The target is a heavy-metal-associated domain-containing protein from Pseudomonadota, or possibly one domain of it. Its sequence is: MLFDVIGLADHAAANAVAHAVEALDPQARITVDLDRGRLLTEGLFGEAQVIQALRSAGYACSVAPEHPAGSTCCGSCG

The binder is an antibody Fv, which starts as: VH: EVQLLESGGGLVQPGGSLRLSCAASGFTFSNYFMSWVRQAPGKGLEWVSSIGQFTGNTYYADSVKGRFTISRDNSKNTLYLQMNSLRAEDTAVYYCARDLGPGVIIEEDDDVWGQGTTVTVSS VL: QAVLTQPASLSASPGASASLTCTLRSGSSIGGYFVYWYQQKPGSPPQYLLRYYSDSFKQQGSGVPSRFSGSKDASANAGILLISGLQSEDEADYYCMIDDRSRVVFGGGTKLTVL

Backbone model:
């Protein structure tokens, strides 16, 4: 799942975002792109749970566009 | 320049213990996920353990779980691996690696590897 | 448990291209993983080459020539490392890697020979 995350621009924001996702699934995979403000994550959660967790942590976010061949994104969010 | 330097390897008998260290320089150590990866003589790469940068979450390969303990000291820019109950199959070169593993990865940054330290477990 | 399978060896001529495959053998699609690639020469530590999730989410290692590129073959469930314009210094062992839920999985490695 790939998300655009407003304010994801430094390591402090990366740590806060990672902590919010780890609260959903401690075994989640988390990759952060600080240049574009994007979160790539996979785990035992849905897209809506990630959005709510990030919003509760103070980060506006949305599902990011992804190439069809490489995505596990929930297209229903759409 | 980002550098990782491993130390603490040596010859040890089965059942013995060693503590490996990895000295980091050239980057803000506390911001990065850190890992140990090993390579037995003539074999491929095998992930051993990782430690997270903010919660301190630790991760272990099944082959070392319960015997090895990863830790970090951010004030000393140093990663550690305490290896107990060593076995012949633990014989390998042990590499320290930055931004490699199952934790939080910062995509803009390269994985960085040290030169390795050799552990030999032999009777 | 995920397994990454790489062919043990591959040969190609100087100036040609080599396509190194990294096949994921699990119930999951390769599309959900960053695929990492490393080069290792005898007596040296592995060196990071690149990682690939998609064309919009990838990273080239610092100083790694643009003739090295990553991709995926969804039908084969594989990550791919393409090396174009092969040079003699490209002769090395190549490893792929993924993060698979609290563990890291390496492929067995491919020995690339440039003849």
């Amino acid at each position: 799942m790939l998300f655009d995350v407003i304010g994801l621009a430094d390591h402090a924001a990366a740590n806060a975002v990672a902590h919010a996702v780890e609260a959903l699934d401690p075994q989640a995979r988390i990759t952060v792109d600080l240049d574009r403000g994007r979160l790539l994550t996979e785990g035992l959660f849905g897209e809506a749970q990630v959005i709510q967790a990030l919003r509760s942590a103070g980060y506006a976010c949305s599902v990011a566009p992804e190439h069809p061949a490489g995505s596990t994104c929930c297209g229903s969010c759409g | 320049e980002v550098q990782l330097l491993e130390s603490g390897g040596g010859l040890v008998q089965p059942g013995g213990s060693l503590r490996l260290s990895c000295a980091a320089s050239g980057f803000t150590f506390s911001n990065y996920f850190m890992s140990w990866v090993r390579q037995a003589p003539g074999k491929g790469l095998e992930w051993v353990s990782s430690i997270g940068q903010f919660t301190g979450n630790t991760y272990y390969a099944d082959s070392v779980k319960g015997r090895f303990t990863i830790s970090r000291d951010n004030s000393k820019n140093t990663l550690y691996l305490q290896m107990n109950s060593l076995r012949a199959e633990d014989t390998a070169v042990y590499y320290c690696a930055r931004d490699l593993g199952p934790g939080v990865i910062i995509e803009e940054d390269d994985d960085v590897w040290g030169q390795g330290t050799t552990v030999t477990v032999s009777s | 448990q995920a397994v990454l399978t790489q062919p043990a060896s591959l040969s190609a001529s100087p100036g040609a291209s080599a396509s190194l495959t990294c096949t994921l053998r699990s119930g999951s699609s390769i599309g959900g993983y960053f695929v990492y690639w490393y080069q290792q020469k005898p007596g040296s530590p592995p060196q990071y080459l690149l990682r690939y999730y998609s064309d919009s989410f990838k990273q080239q290692g610092s100083g790694v020539p643009s003739r090295f590129s990553g991709s995926k073959d969804a039908s084969a469930n594989a990550g791919i490392l393409l090396i174009s314009g092969l040079q003699s210094e490209d002769e090395a062992d190549y490893y792929c890697m993924i993060d698979d839920r609290s563990r890291v999985v390496f492929g067995g490695g491919t020995k690339l020979t440039v003849l």

The site spans a target helix, from H11 to E22, and a nearby strand, from R29 to D33, along with flanking loops and neighbouring strands. Binder residues carry H: for the heavy chain or L: for the light chain, and target residues have no prefix. Numbering runs sequentially along each chain, without an antibody numbering scheme.

All structures here are predicted, and the changes in binding are scored by a computer model rather than measured. Each candidate is built on the best design so far, called the reference, and compared with it.

## Candidate 1: H:E108K + L:G31W

H:E108 lies against D33, L34 and D35, hydrogen bonding to the target backbone but bringing acid close to acid, while L:G31 only grazes the target's tail. What do a lysine and a tryptophan do in their places?

The pair is inferior by the score and is dropped. The complex cannot be modelled with confidence, so contacts cannot tell us which substitution is responsible.

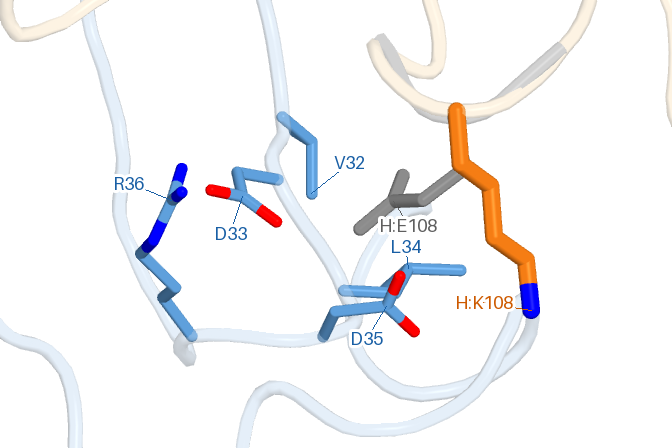
H:E108K beside target V32 to R36, with the old side chain in gray, the new one in orange and target residues in blue. Throughout, dashed lines are the polar contacts of just the one model drawn; the text goes by what most predictions agree on, which may be fewer bonds.

## Candidate 2: L:S28I

L:S28, in CDR-L1, makes no lasting contact with the target. Does a larger, greasier isoleucine matter here?

The score is essentially level, and the reference stands. Isoleucine finds no steady partner either, probably because the position lies outside the interface.

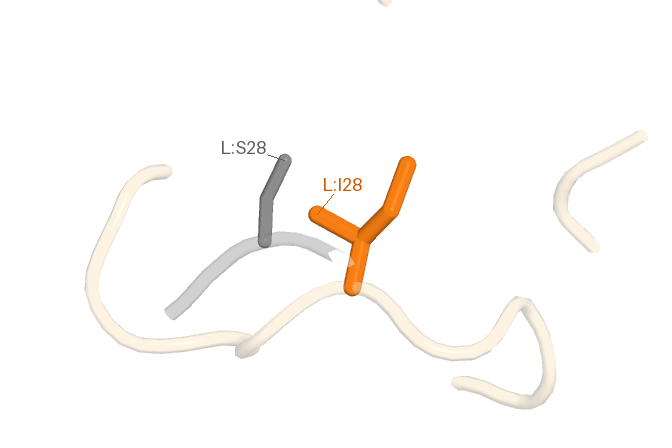
L:S28I, with no target residue near enough to draw.

## Candidate 3: H:N31Y + L:F34H

H:N31 in CDR-H1 rests on H11, and L:F34 in CDR-L1 rests on T31 and L40. How does the design fare with tyrosine and histidine instead?

It is superior by the score and becomes the reference. H:Y31 reaches N15 as well as H11, while L:H34 gives up L40 but adds a hydrogen bond to T31. Wider coverage of the helix and a polar partner for the threonine are both plausible gains, though their effects cannot be separated.

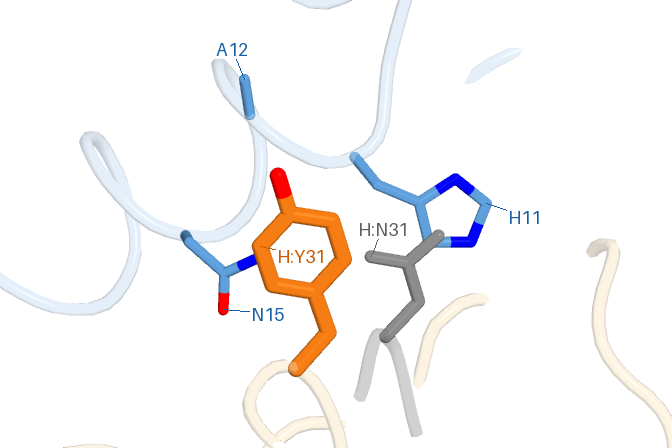
H:N31Y with target H11, A12 and N15.

## Candidate 4: H:D109L

In CDR-H3, H:D109 sits against H11 and hydrogen bonds to it. What happens with leucine, similar in shape but nonpolar?

The result is inferior by the score. Leucine hardly meets H11, and both H:Y31 and H:I106 lose packing against the helix. The aspartate's hydrogen bond may help seat this whole region.

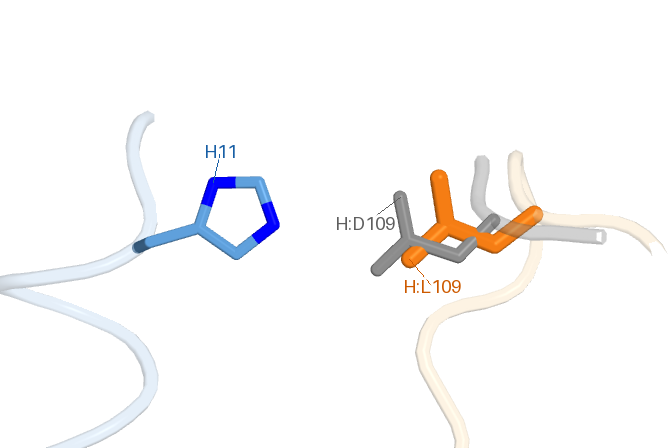
H:D109L next to target H11.

## Candidate 5: H:D109I + L:S102T

Suppose the same partner of H11 becomes isoleucine, while L:S102, which just brushes Q27 from CDR-L3, becomes threonine. Where does that leave the design?

By the score it is inferior, so the reference stays. Threonine settles against Q27, but isoleucine loses the bond to H11. Given the leucine result, that loss is the likelier cause.

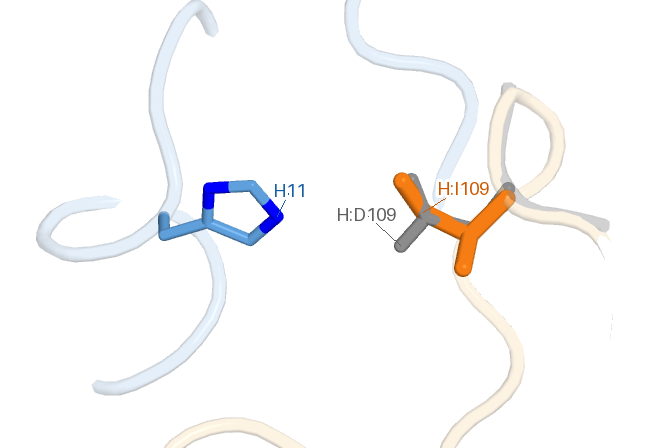
H:D109I next to target H11.

## Candidate 6: H:V104L

H:V104 in CDR-H3 touches A18 on the helix and I30 on the strand. What does the extra carbon of leucine change?

This candidate is superior by the score and takes over as the reference. Leucine keeps those contacts and adds A14, N15 and V32, while nearby H:Q53 gains a hydrogen bond to N15. The longer side chain seems to fill the largely nonpolar groove between helix and strand more completely.

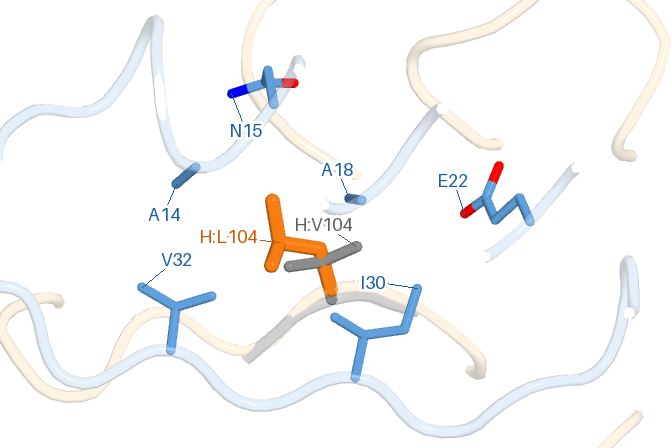
H:V104L among target A14, N15, A18, I30 and V32.

## Candidate 7: H:Y32Q + L:R101I

H:Y32 hydrogen bonds to H11. In CDR-L3, L:R101 forms a salt bridge with D25 and bonds to the backbone of Q27. What follows from changing them to glutamine and isoleucine?

The pair is far inferior by the score. Glutamine scarcely reaches H11, isoleucine keeps only packing against Q27, and H:Y31 lets go of N15. Polar contacts vanish in separate regions, and either substitution could account for the drop.

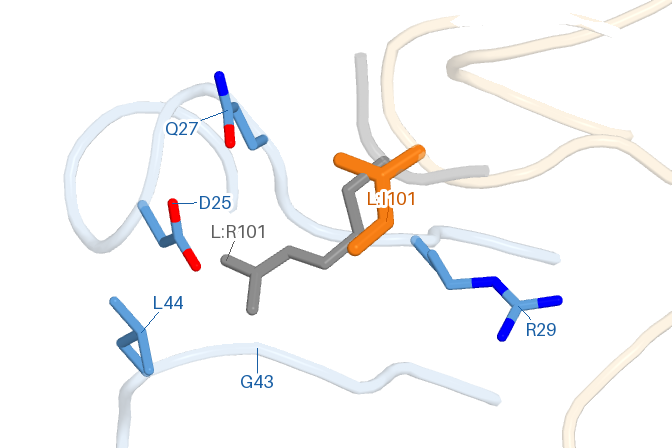
L:R101I with target D25, Q27, R29 and L44.

## Candidate 8: H:L104I + H:E108G

H:L104 occupies the groove, and H:E108 lies along D33 to D35. How do isoleucine and glycine compare?

They are far inferior by the score. Isoleucine touches only A18 and I30, as valine did, and glycine has no stable contact. Branching next to the backbone may limit reach into the groove, but the missing side chain at H:108 could matter as much or more.

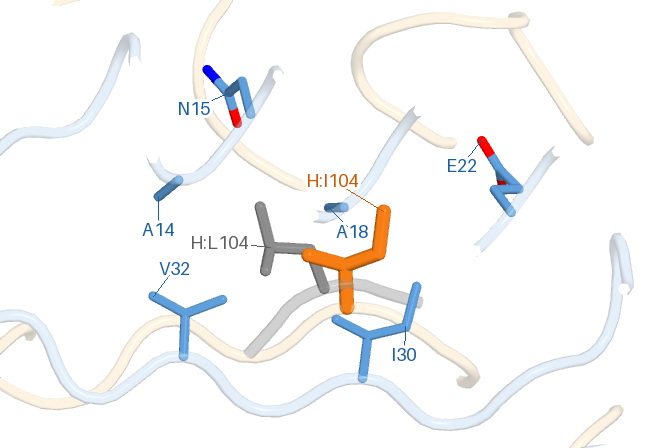
H:L104I among target A14, N15, A18, I30 and V32.

## Candidate 9: L:F57R

The ring of L:F57, in CDR-L2, covers L2, T31, D33 and L40 on the target's strands. With acidic residues nearby, how does arginine do?

Arginine proves inferior by the score. It makes a salt bridge with E66 but retains only L40 from the original patch. The new charge pair apparently does not repay the lost packing.

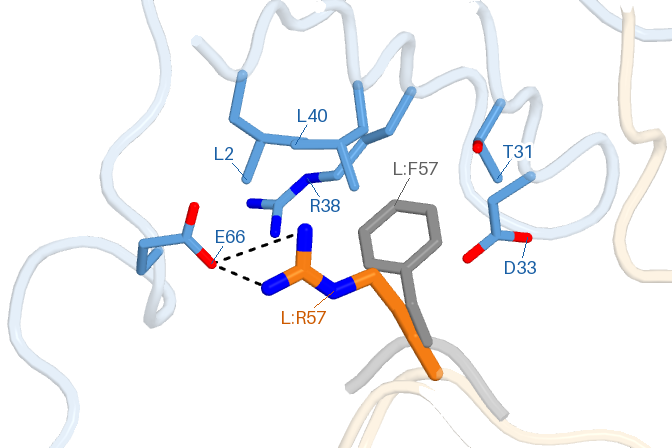
L:F57R with target L2, T31, D33, L40 and E66.

## Candidate 10: L:F57D

And what if the same ring, over L2, T31, D33 and L40, gives way to a negatively charged aspartate?

By the score, this is far inferior. No reliable bound structure emerges, so the explanation is tentative: a short, charged side chain is probably a poor cover for a patch containing leucines.

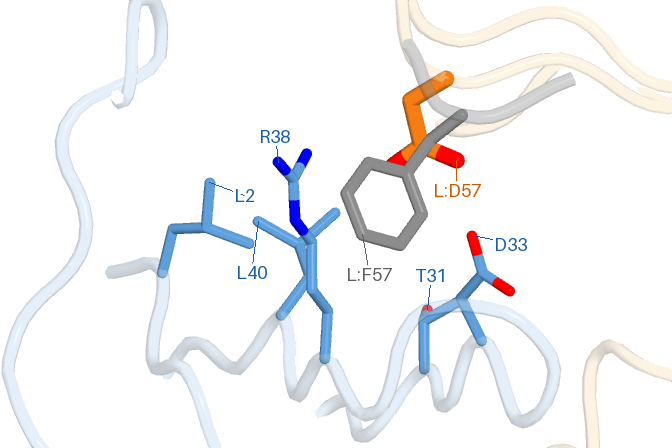
L:F57D laid onto the reference's pose, near target L2, T31, D33, R38 and L40.

## Candidate 11: H:E108D

H:E108 bonds to the backbone of L34 and D35, close to the charges of D33 and D35. What is the effect of shortening it to aspartate?

The shorter acid is far inferior by the score. It holds on to L34 but loses the bond to D35 and the packing against both aspartates. It seems to keep the repulsion while giving up contacts that offset it.

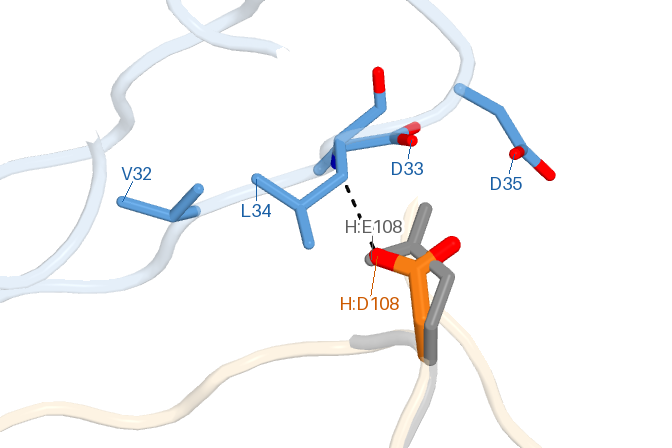
H:E108D beside target V32 to D35.

## Candidate 12: H:D109H + L:R101Q

H:D109 bonds to H11, and L:R101 pairs with D25. How do histidine and glutamine, both still polar, serve in these positions?

The candidate comes out far inferior by the score and is set aside. Its placement on the target is too uncertain to read contacts from, although disrupting either pairing would fit the earlier results.

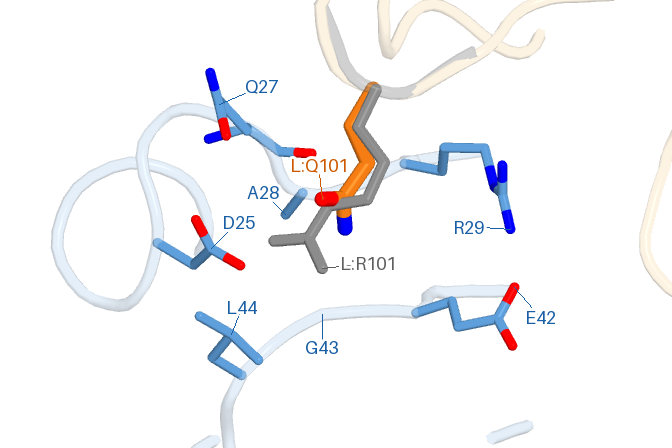
L:R101Q laid onto the reference's pose, near target D25, Q27 and R29.

## Candidate 13: H:E108Q

Glutamine has the length of glutamate without the charge. What happens when it replaces H:E108 against D33, L34 and D35?

It is superior by the score, giving a new reference. The amide keeps the packing and the bond to the L34 backbone, and now hydrogen bonds to D33 and D35. Elsewhere, L:D100 gains a salt bridge with R29. A neutral donor of this length appears to suit the spot. Removing the acid may not be enough, since the lysine and glycine candidates both lost ground, though each carried another substitution.

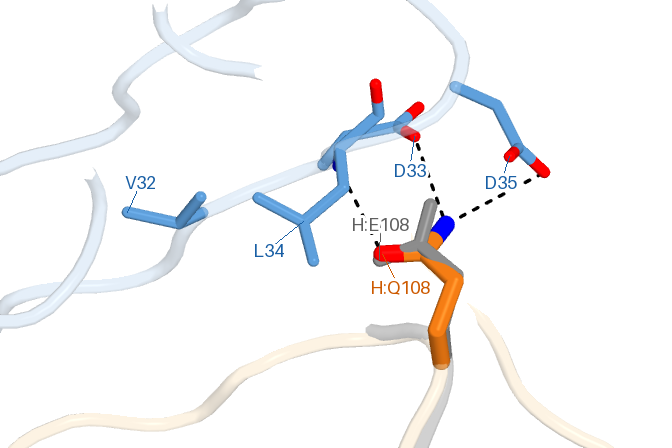
H:E108Q beside target V32 to D35.

## Candidate 14: H:E107D

Next door, H:E107 leans on T31 and pairs backbone to backbone with V32. Does a shorter acid make a difference?

It does: the design is inferior by the score. The backbone bond survives, but aspartate shifts from T31 to D33, where the like charges probably repel.

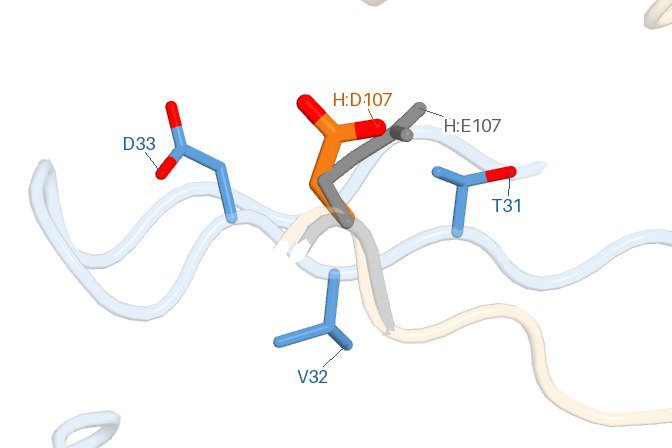
H:E107D with target T31, V32 and D33.

## Candidate 15: H:Y31M

H:Y31 now lies across H11, A12 and N15, with its backbone bonded to N15. How does a flexible methionine compare with the ring?

Methionine is inferior by the score, so tyrosine stays. The backbone bond remains, but packing on N15 is lost, and H:F54 slips off A18 and E22. The broad ring may help position its neighbours along the helix.

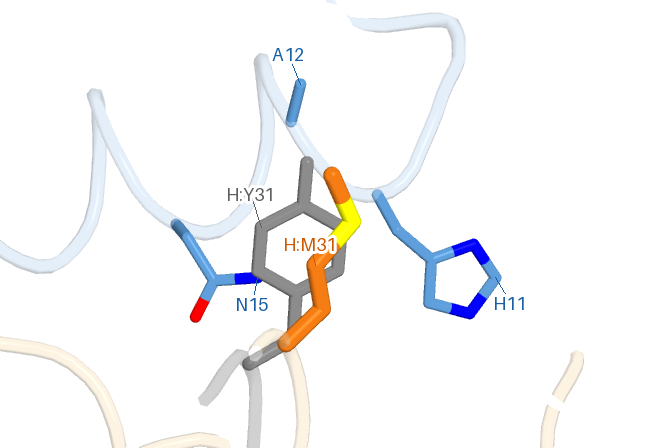
H:Y31M with target H11, A12 and N15.

## What this target wants

The best design is candidate 13, which carries H:N31Y + H:V104L + H:E108Q + L:F34H. It is far superior to the start by the score, and its interface is predicted with confidence. Its sequence is: VH: EVQLLESGGGLVQPGGSLRLSCAASGFTFSYYFMSWVRQAPGKGLEWVSSIGQFTGNTYYADSVKGRFTISRDNSKNTLYLQMNSLRAEDTAVYYCARDLGPGLIIEQDDDVWGQGTTVTVSS VL: QAVLTQPASLSASPGASASLTCTLRSGSSIGGYHVYWYQQKPGSPPQYLLRYYSDSFKQQGSGVPSRFSGSKDASANAGILLISGLQSEDEADYYCMIDDRSRVVFGGGTKLTVL

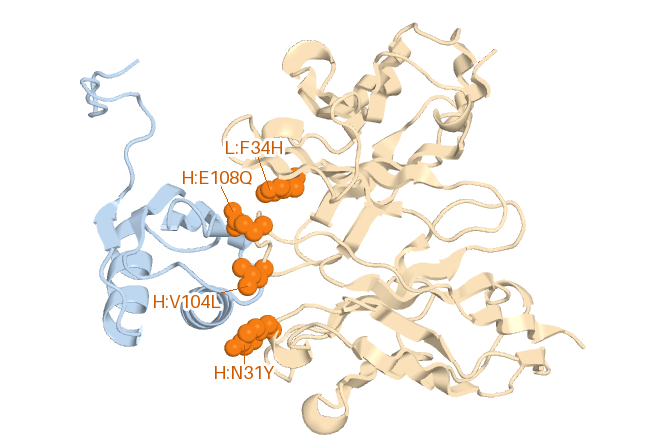
The final complex, with the target in pale blue, the binder in pale orange and side chains that differ from the start as orange spheres.

The predictions favor an interface centered on CDR-H3, with the backbone of H:I105 and H:E107 paired to the target strand at I30 and V32. Around that pairing, they prefer leucine at H:104 to fill the groove, glutamate over aspartate at H:107, neutral glutamine at H:108 facing D33 and D35, and aspartate at H:109 to bond with H11.

On the flanks, they favor aromatic rings at H:31, over the helix, and at L:57, over L2, T31 and L40. The preferred design also has H:Y32 bonded to H11, L:H34 against T31 and L:R101 paired with D25, though these positions were changed only alongside others.

The choices to avoid, by these predictions, are short acids near D33 and D35, a charge at L:57, nonpolar replacements at H:109 and probably beta-branched residues at H:104.